A glutamate on a strand near the N terminus is the most distinctive residue of this site on a Streptomyces oxidoreductase (possibly one domain of it). Leucines and arginine-bearing helices surround it, and the binder is a nanobody.

Target: MSYPYELGGEALWDAGYHSGRLYASLARGAAESVGLPTGLTETPHGSCDIDLPTFRAFVQGLYARYSSTSHPVTHGLARGLLVTSLVLLERAGAPLTLKPEHEEALGEEKTAFAHAMGDGEQGRSLG

Starting binder: QVQLQESGGGLVQAGGSLRLSCAASGNISRIRIMGWYRQAPGKEREFVAAITSDGQAAYADSVKGRFTISRDNAKNTVYLQMNSLKPEDTAVYYCASRYGKYWGQGTQVTVSS

Structure prediction before any mutation:
Amino acid sequence: MSYPYELGGEALWDAGYHSGRLYASLARGAAESVGLPTGLTETPHGSCDIDLPTFRAFVQGLYARYSSTSHPVTHGLARGLLVTSLVLLERAGAPLTLKPEHEEALGEEKTAFAHAMGDGEQGRSLG
Amino acid sequence: QVQLQESGGGLVQAGGSLRLSCAASGNISRIRIMGWYRQAPGKEREFVAAITSDGQAAYADSVKGRFTISRDNAKNTVYLQMNSLKPEDTAVYYCASRYGKYWGQGTQVTVSS
Repeated sequence: MSYPYELGGEALWDAGYHSGRLYASLARGAAESVGLPTGLTETPHGSCDIDLPTFRAFVQGLYARYSSTSHPVTHGLARGLLVTSLVLLERAGAPLTLKPEHEEALGEEKTAFAHAMGDGEQGRSLG
Repeated sequence: QVQLQESGGGLVQAGGSLRLSCAASGNISRIRIMGWYRQAPGKEREFVAAITSDGQAAYADSVKGRFTISRDNAKNTVYLQMNSLKPEDTAVYYCASRYGKYWGQGTQVTVSS
């Protein structure tokens, strides 16, 4: 069973049930820490609706936390959530501008995550 | 096979306004998210604004409060209202679909001081 993440009726990520539910739980937990709502709403049909301006602001908050420190535990706890979120924003056509050192540091993981996440459009692998 | 055509660019004094349009044609049933990007000389293309078919909008911090994206679904046209223009807004503005799969040819916006 899947757990799609949808924006405007389009699936940006057709997640596996467990991975999709885990991402939502991690985002909800991080929302308390960054002081912003996630912009993610679970539907009765086992999917998650994205509110684009709210979600983008939330991801900016995640990135601000990541950018404000080089503490390895903080980066390690935040990295998977941040990278997944950045891929979703790129698919939404509303990417963030990252500092060059972070583009370098996260680039391989973003590519790997994007492949593992597939896409909802033709011509890409689905995970 | 989607074609995107921008219009409305031009030369304007700082503090002025312009309204850009992007008309989509072809097999447009797959176009649910549209956006504006811009590229100044010597710089990388950057995100400006995006809008979904149900009207959700997001903006780059540098334009928030000054630019408004809107959409007329009946005409398959997306607009960018640019107010309080600054010389730093000078760029070629591109309309694009989700993932940048379809791009327009661009329209030049020049803001003089």

Nobody measured binding here: all structures and outcomes come from structure prediction. Numbering is sequential along each chain, not by an antibody scheme.

At the start, binder R32 and R98 meet that glutamate, target E10, while binder I33 and T52 rest on target L7. Each mutant is built on and compared with the reference, the best design so far.

## Mutant 1: R98W

With R98W in place, the binder is predicted to bind far worse. In CDR3, R98 forms salt bridges with target E10 and E121, whereas the mutant has no reliable docking. Losing the charge here, adding a bulky indole, or both could be responsible.

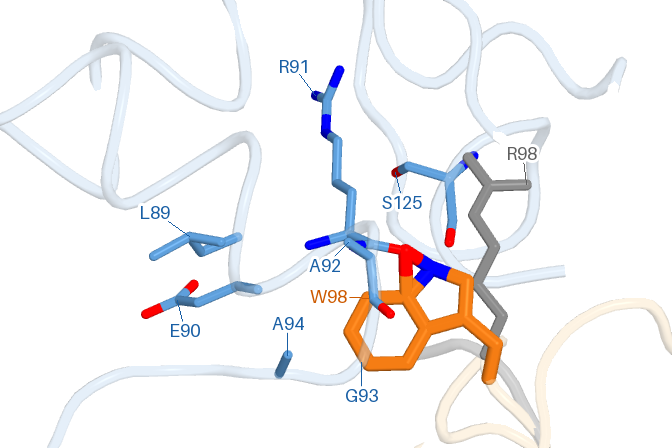
R98W near target E90, R91 and G93, with the old side chain gray, the new one orange and target residues blue. These views use one predicted model apiece and draw its polar contacts as dashes; the text follows the consensus of the predictions, so the two can differ.

## Mutant 2: I33V+Y99F

I33V+Y99F appears to impair predicted binding. Binder I33, in CDR1, packs against target L7 and A92. Binder Y99 lies against target E90, R91 and D119 and hydrogen-bonds to R91. The swaps remove a methylene and a hydroxyl, and the model cannot place the result confidently, so either might matter.

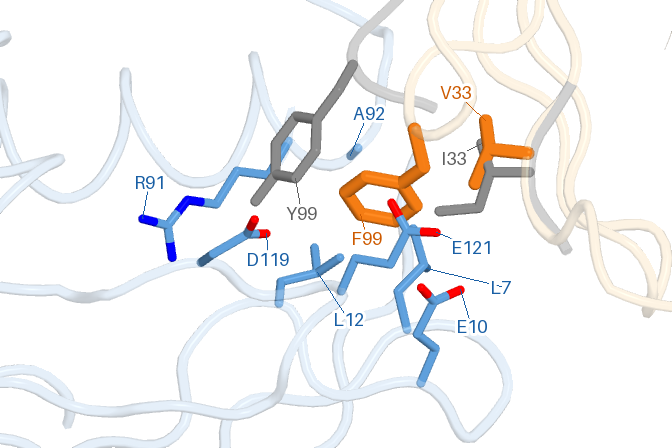
I33V+Y99F with target L7, R91, A92 and D119.

## Mutant 3: R32E+I33L

For R32E+I33L, predicted binding worsens sharply. Binder R32 lies against target E10, so a glutamate there may be repelled, while leucine reshapes the side chain facing target L7 and A92. No dependable complex emerges to separate these effects.

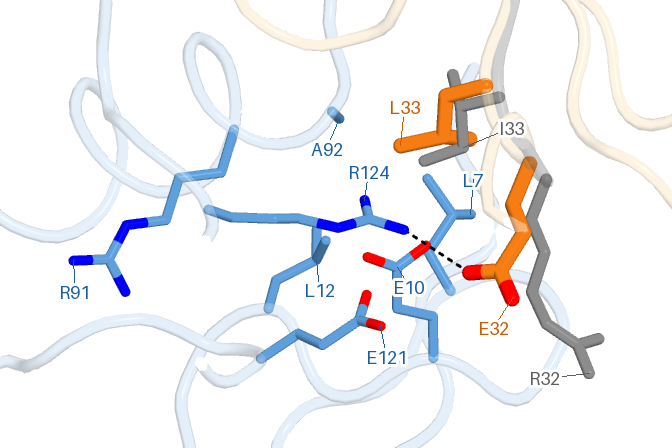
R32E+I33L with target L7, E10 and A92.

## Mutant 4: S53N+Y99R

S53N+Y99R strongly favors binding in the model and becomes the reference. Binder position 53, in CDR2, only grazes target G8 before and after. R99 gives up the tyrosine's hydrogen bond and packs against target R91, despite their like charges. These contacts do not explain the gain. A cation may suit the acidic surroundings, but neither swap is tested alone.

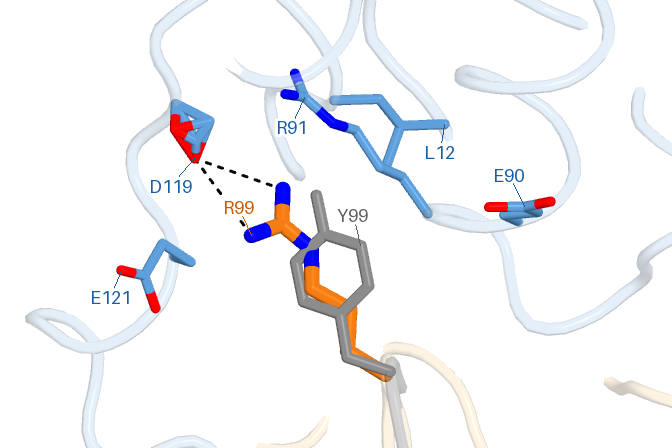
Y99R with target E90, R91, D119 and E121.

## Mutant 5: Q56V

With Q56V, the binder is expected to bind far worse. Binder Q56, in CDR2, hydrogen-bonds to the backbone of target L52. Valine's side chain cannot do that, which plausibly explains why the model finds no convincing placement.

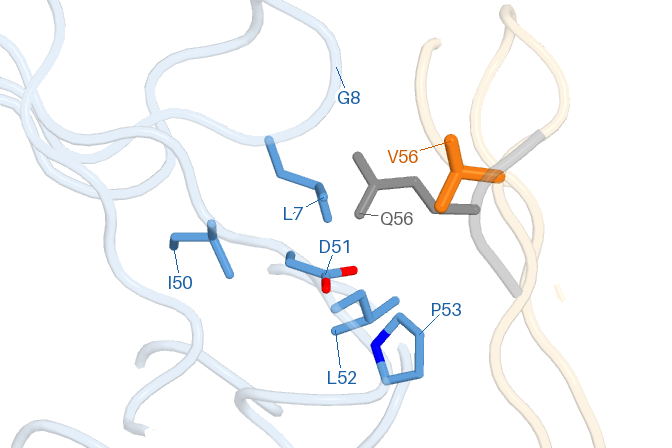
Q56V with target D51, L52 and P53.

## Mutant 6: Q56S

Q56S appears to weaken predicted binding. Serine only brushes target D51, L52 and P53, and the backbone hydrogen bond disappears. Together with valine, this suggests the position needs reach as well as polarity.

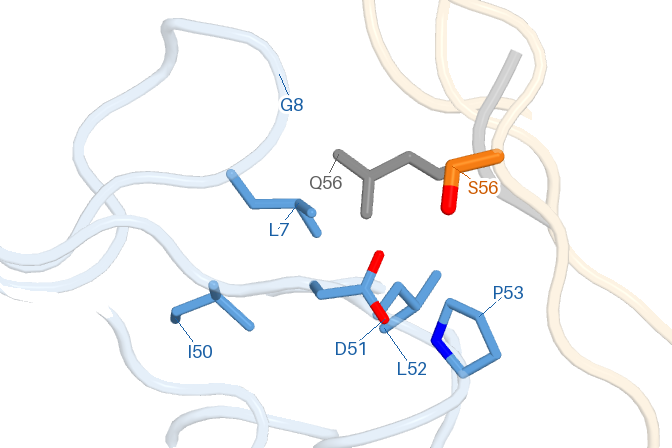
Q56S with target D51, L52 and P53.

## Mutant 7: A57T+R98Y+G100M

For A57T+R98Y+G100M, predicted binding improves, and all three swaps carry forward. Binder Y98 trades the arginine's salt bridge with target E10 for packing on target E90 and G93. Binder T57 skims target L52 and P53, where alanine skimmed only P53, and position 100 has no stable contact either way. Binder R32 loses its backbone hydrogen bond to target G8 and its packing on G9.

In this new reference, binder R99 forms the salt bridge with target E10, hydrogen-bonds to the A11 backbone and packs on L12 and R91. Having that neighbor may be why position 98 can now do without a charge, though no single swap can take the credit.

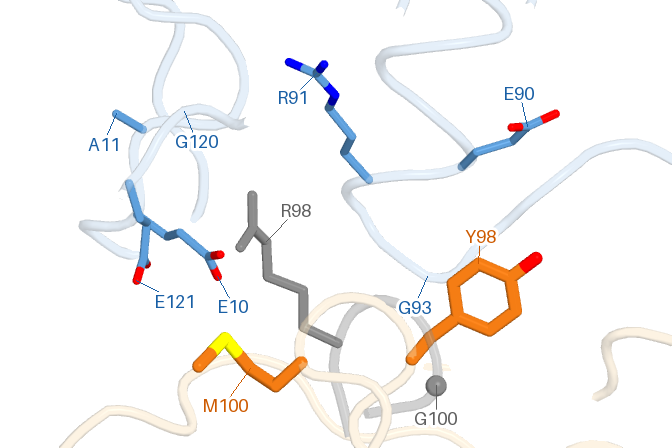
R98Y+G100M with target E10, E90, R91 and G93.

## Mutant 8: N53Y+R99F

N53Y+R99F strongly disfavors modelled binding. Binder F99 keeps the packing on target L12 and R91 but loses both the E10 salt bridge and the A11 hydrogen bond. Binder Y53 loses the light touch on target G8. The missing polar contacts are the likelier cause.

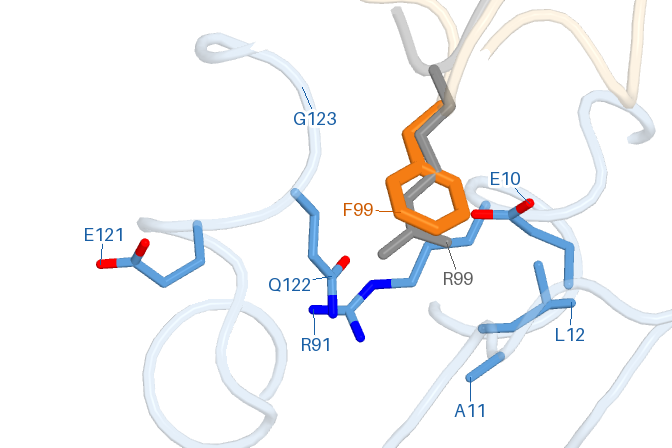
R99F with target E10, A11, L12 and R91.

## Mutant 9: N53E+R99Y

With N53E+R99Y, the binder is predicted to bind far worse. Binder Y99 hydrogen-bonds to target E10 and the A11 backbone, and packs on E10, L12, R91 and Q122. Those contacts look good, but a neutral hydroxyl may not replace a charge pair. Binder E53 makes no lasting contact, though its negative charge could also hurt near this acidic site.

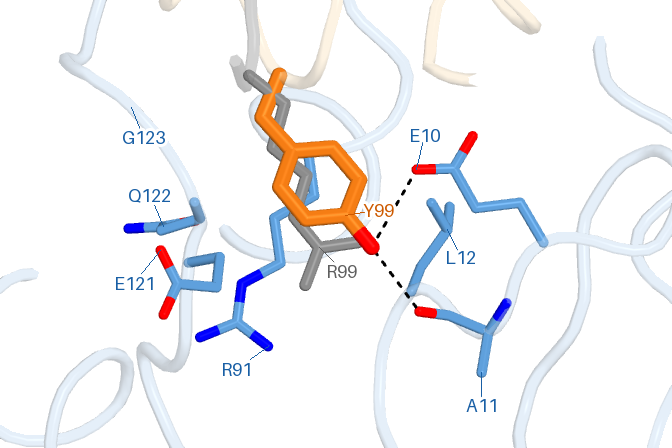
R99Y with target E10, A11, L12, R91 and Q122.

## Mutant 10: R30N+R32I

R30N+R32I appears to impair predicted binding severely. Binder R30 has a salt bridge with target E121, and N30 has no steady contact. Binder I32 packs on target E10, where arginine only grazed G8, G9 and E10. That packing probably cannot offset removing two positive charges from CDR1.

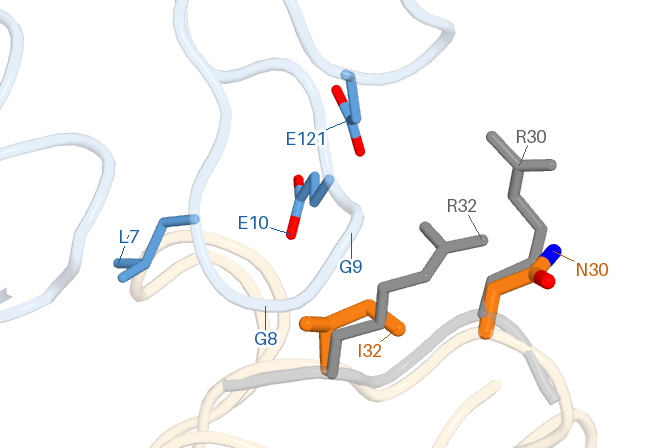
R30N+R32I with target G8, G9, E10 and E121.

## Mutant 11: R32G+R99N

For R32G+R99N, computed binding drops steeply, and the docking becomes uncertain. Asparagine is shorter than binder R99 and cannot form its salt bridge with target E10. Glycine removes the second arginine near that glutamate and may loosen CDR1. Either could contribute.

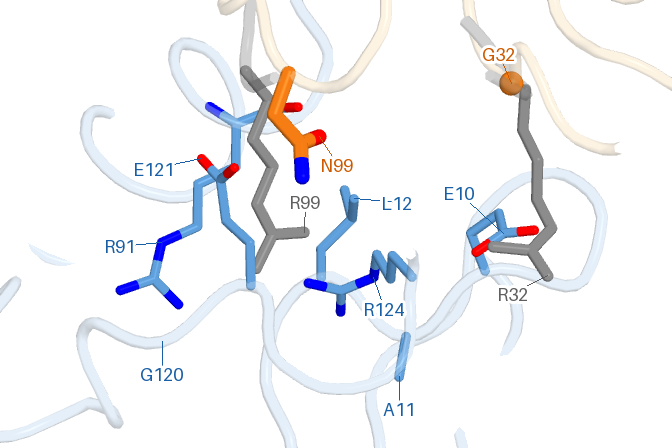
R32G+R99N with target E10, A11, L12 and R91.

## Mutant 12: N53D+Y59L+R99T

N53D+Y59L+R99T heavily disfavors predicted binding, leaving no trustworthy complex. Threonine lacks the charge and length binder R99 uses at target E10, and D53 adds an acid near target G8. Binder Y59 hydrogen-bonds to target R56 through its backbone, which leucine could in principle still do. Position 99 is the main suspect, but is not isolated.

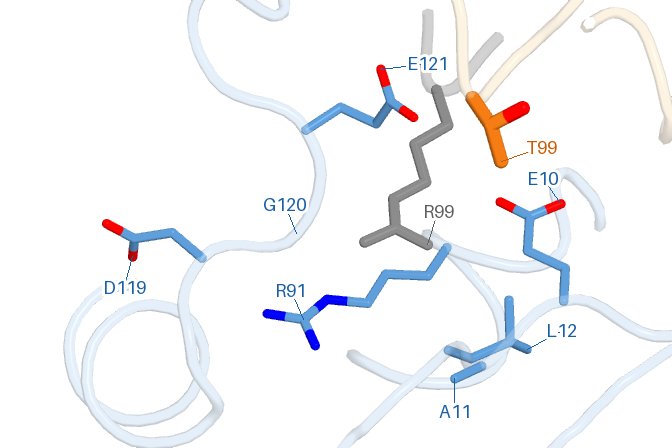
R99T with target E10, A11, L12 and R91.

## Mutant 13: T52A

With T52A, the binder is expected to bind worse. Alanine still packs on target L7, while binder D54 gains packing on target G8 and binder Q56 gains a hydrogen bond to the target I50 backbone. The contacts do not explain the decline; perhaps threonine fills the space beside L7 better.

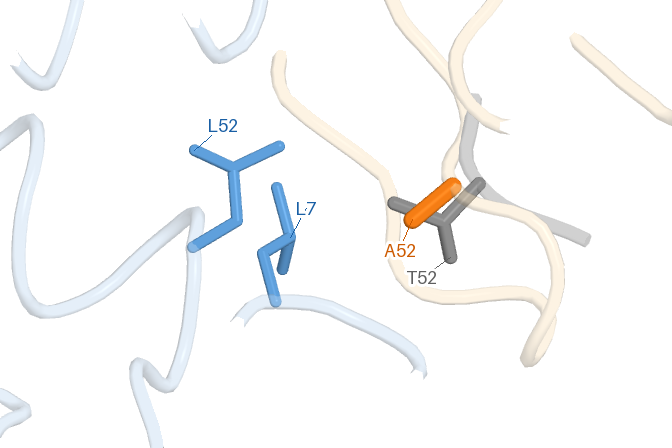
T52A with target L7 and L52.

## Mutant 14: I28P+Y98F+M100G

I28P+Y98F+M100G appears to weaken modelled binding greatly. Binder F98 packs on target E10, L12 and R91, whereas tyrosine sat on E90 and G93. Binder positions 28 and 100 have no steady contacts before or after. The lost hydroxyl may matter, but proline and glycine could equally alter the shapes of CDR1 and CDR3.

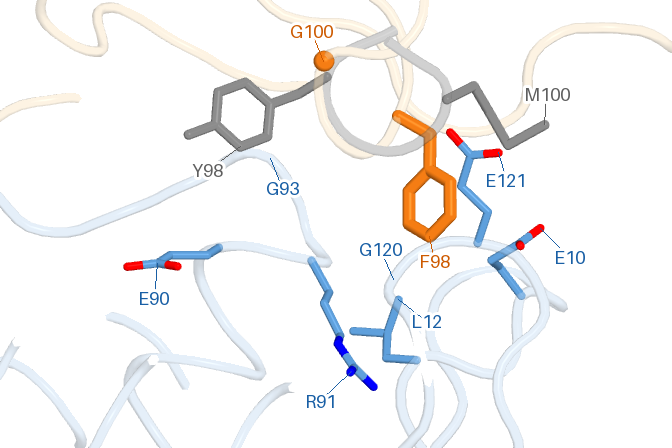
Y98F+M100G with target E10, L12, E90, R91 and G93.

## Mutant 15: R32V+I33L+R99K

For R32V+I33L+R99K, predicted binding worsens greatly, with no reliable pose. Lysine keeps the charge of binder R99 but lacks the broad guanidinium group suited to bridging target E10 and the A11 backbone. Binder positions 32 and 33 also change beside target E10 and L7, so this does not show that lysine alone is harmful.

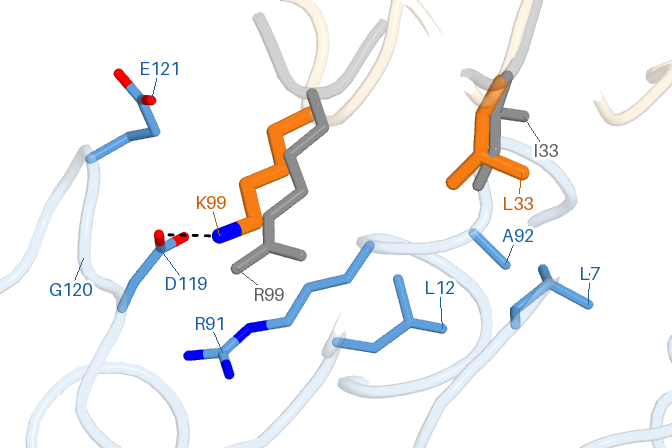
R32V+I33L+R99K with target L7, L12, R91 and A92.

## Mutant 16: I31T

I31T favors binding in the prediction and is kept. Neither side chain at this CDR1 position contacts the target steadily, but binder Y98 gains packing on target E10. The effect is presumably indirect, perhaps through how the loops settle.

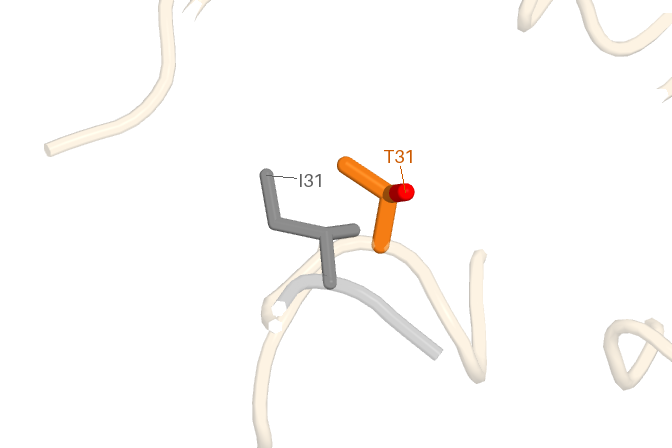
I31T, with no target residue close enough to be drawn.

## What the target wants

The best design is mutant 16, carrying I31T+S53N+A57T+R98Y+Y99R+G100M. It has a confidently modelled interface and is predicted to bind far better than the start.

Final binder: QVQLQESGGGLVQAGGSLRLSCAASGNISRTRIMGWYRQAPGKEREFVAAITNDGQTAYADSVKGRFTISRDNAKNTVYLQMNSLKPEDTAVYYCASYRMKYWGQGTQVTVSS

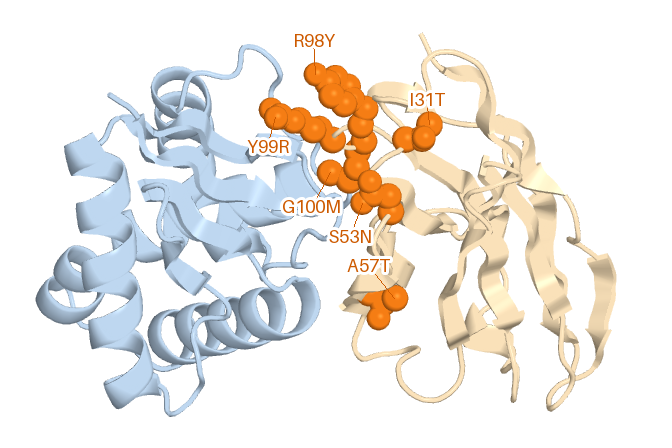
The final complex, with the target pale blue, the binder pale orange and side chains that differ from the start as orange spheres.

In CDR3, the predictions favor arginine at binder 99, pairing with target E10 and the A11 backbone while lying on L12 and R91. Every mutant replacing it fares far worse, though each carries other swaps too. Beside it, binder Y98 packs on target E10, and in the final model M100 packs on target E90, G93 and P95.

In CDR2, they favor a long, polar glutamine at binder 56 for the target L52 backbone, and threonine over alanine at 52 against target L7. In CDR1, they favor threonine over isoleucine at 31 and, less directly, keeping I33 against target L7 and A92.

Binder Y37 and F47, never varied, hold the target's G93 region through a hydrogen bond and aromatic packing. Binder A58 rests on target L52, and the Y59 backbone bonds to target R56.

The predictions argue against shortening binder 52 or 56, tryptophan at 98 in the starting background and, more tentatively, removing the arginines at 30, 32 and 99 or adding acids near this already acidic site.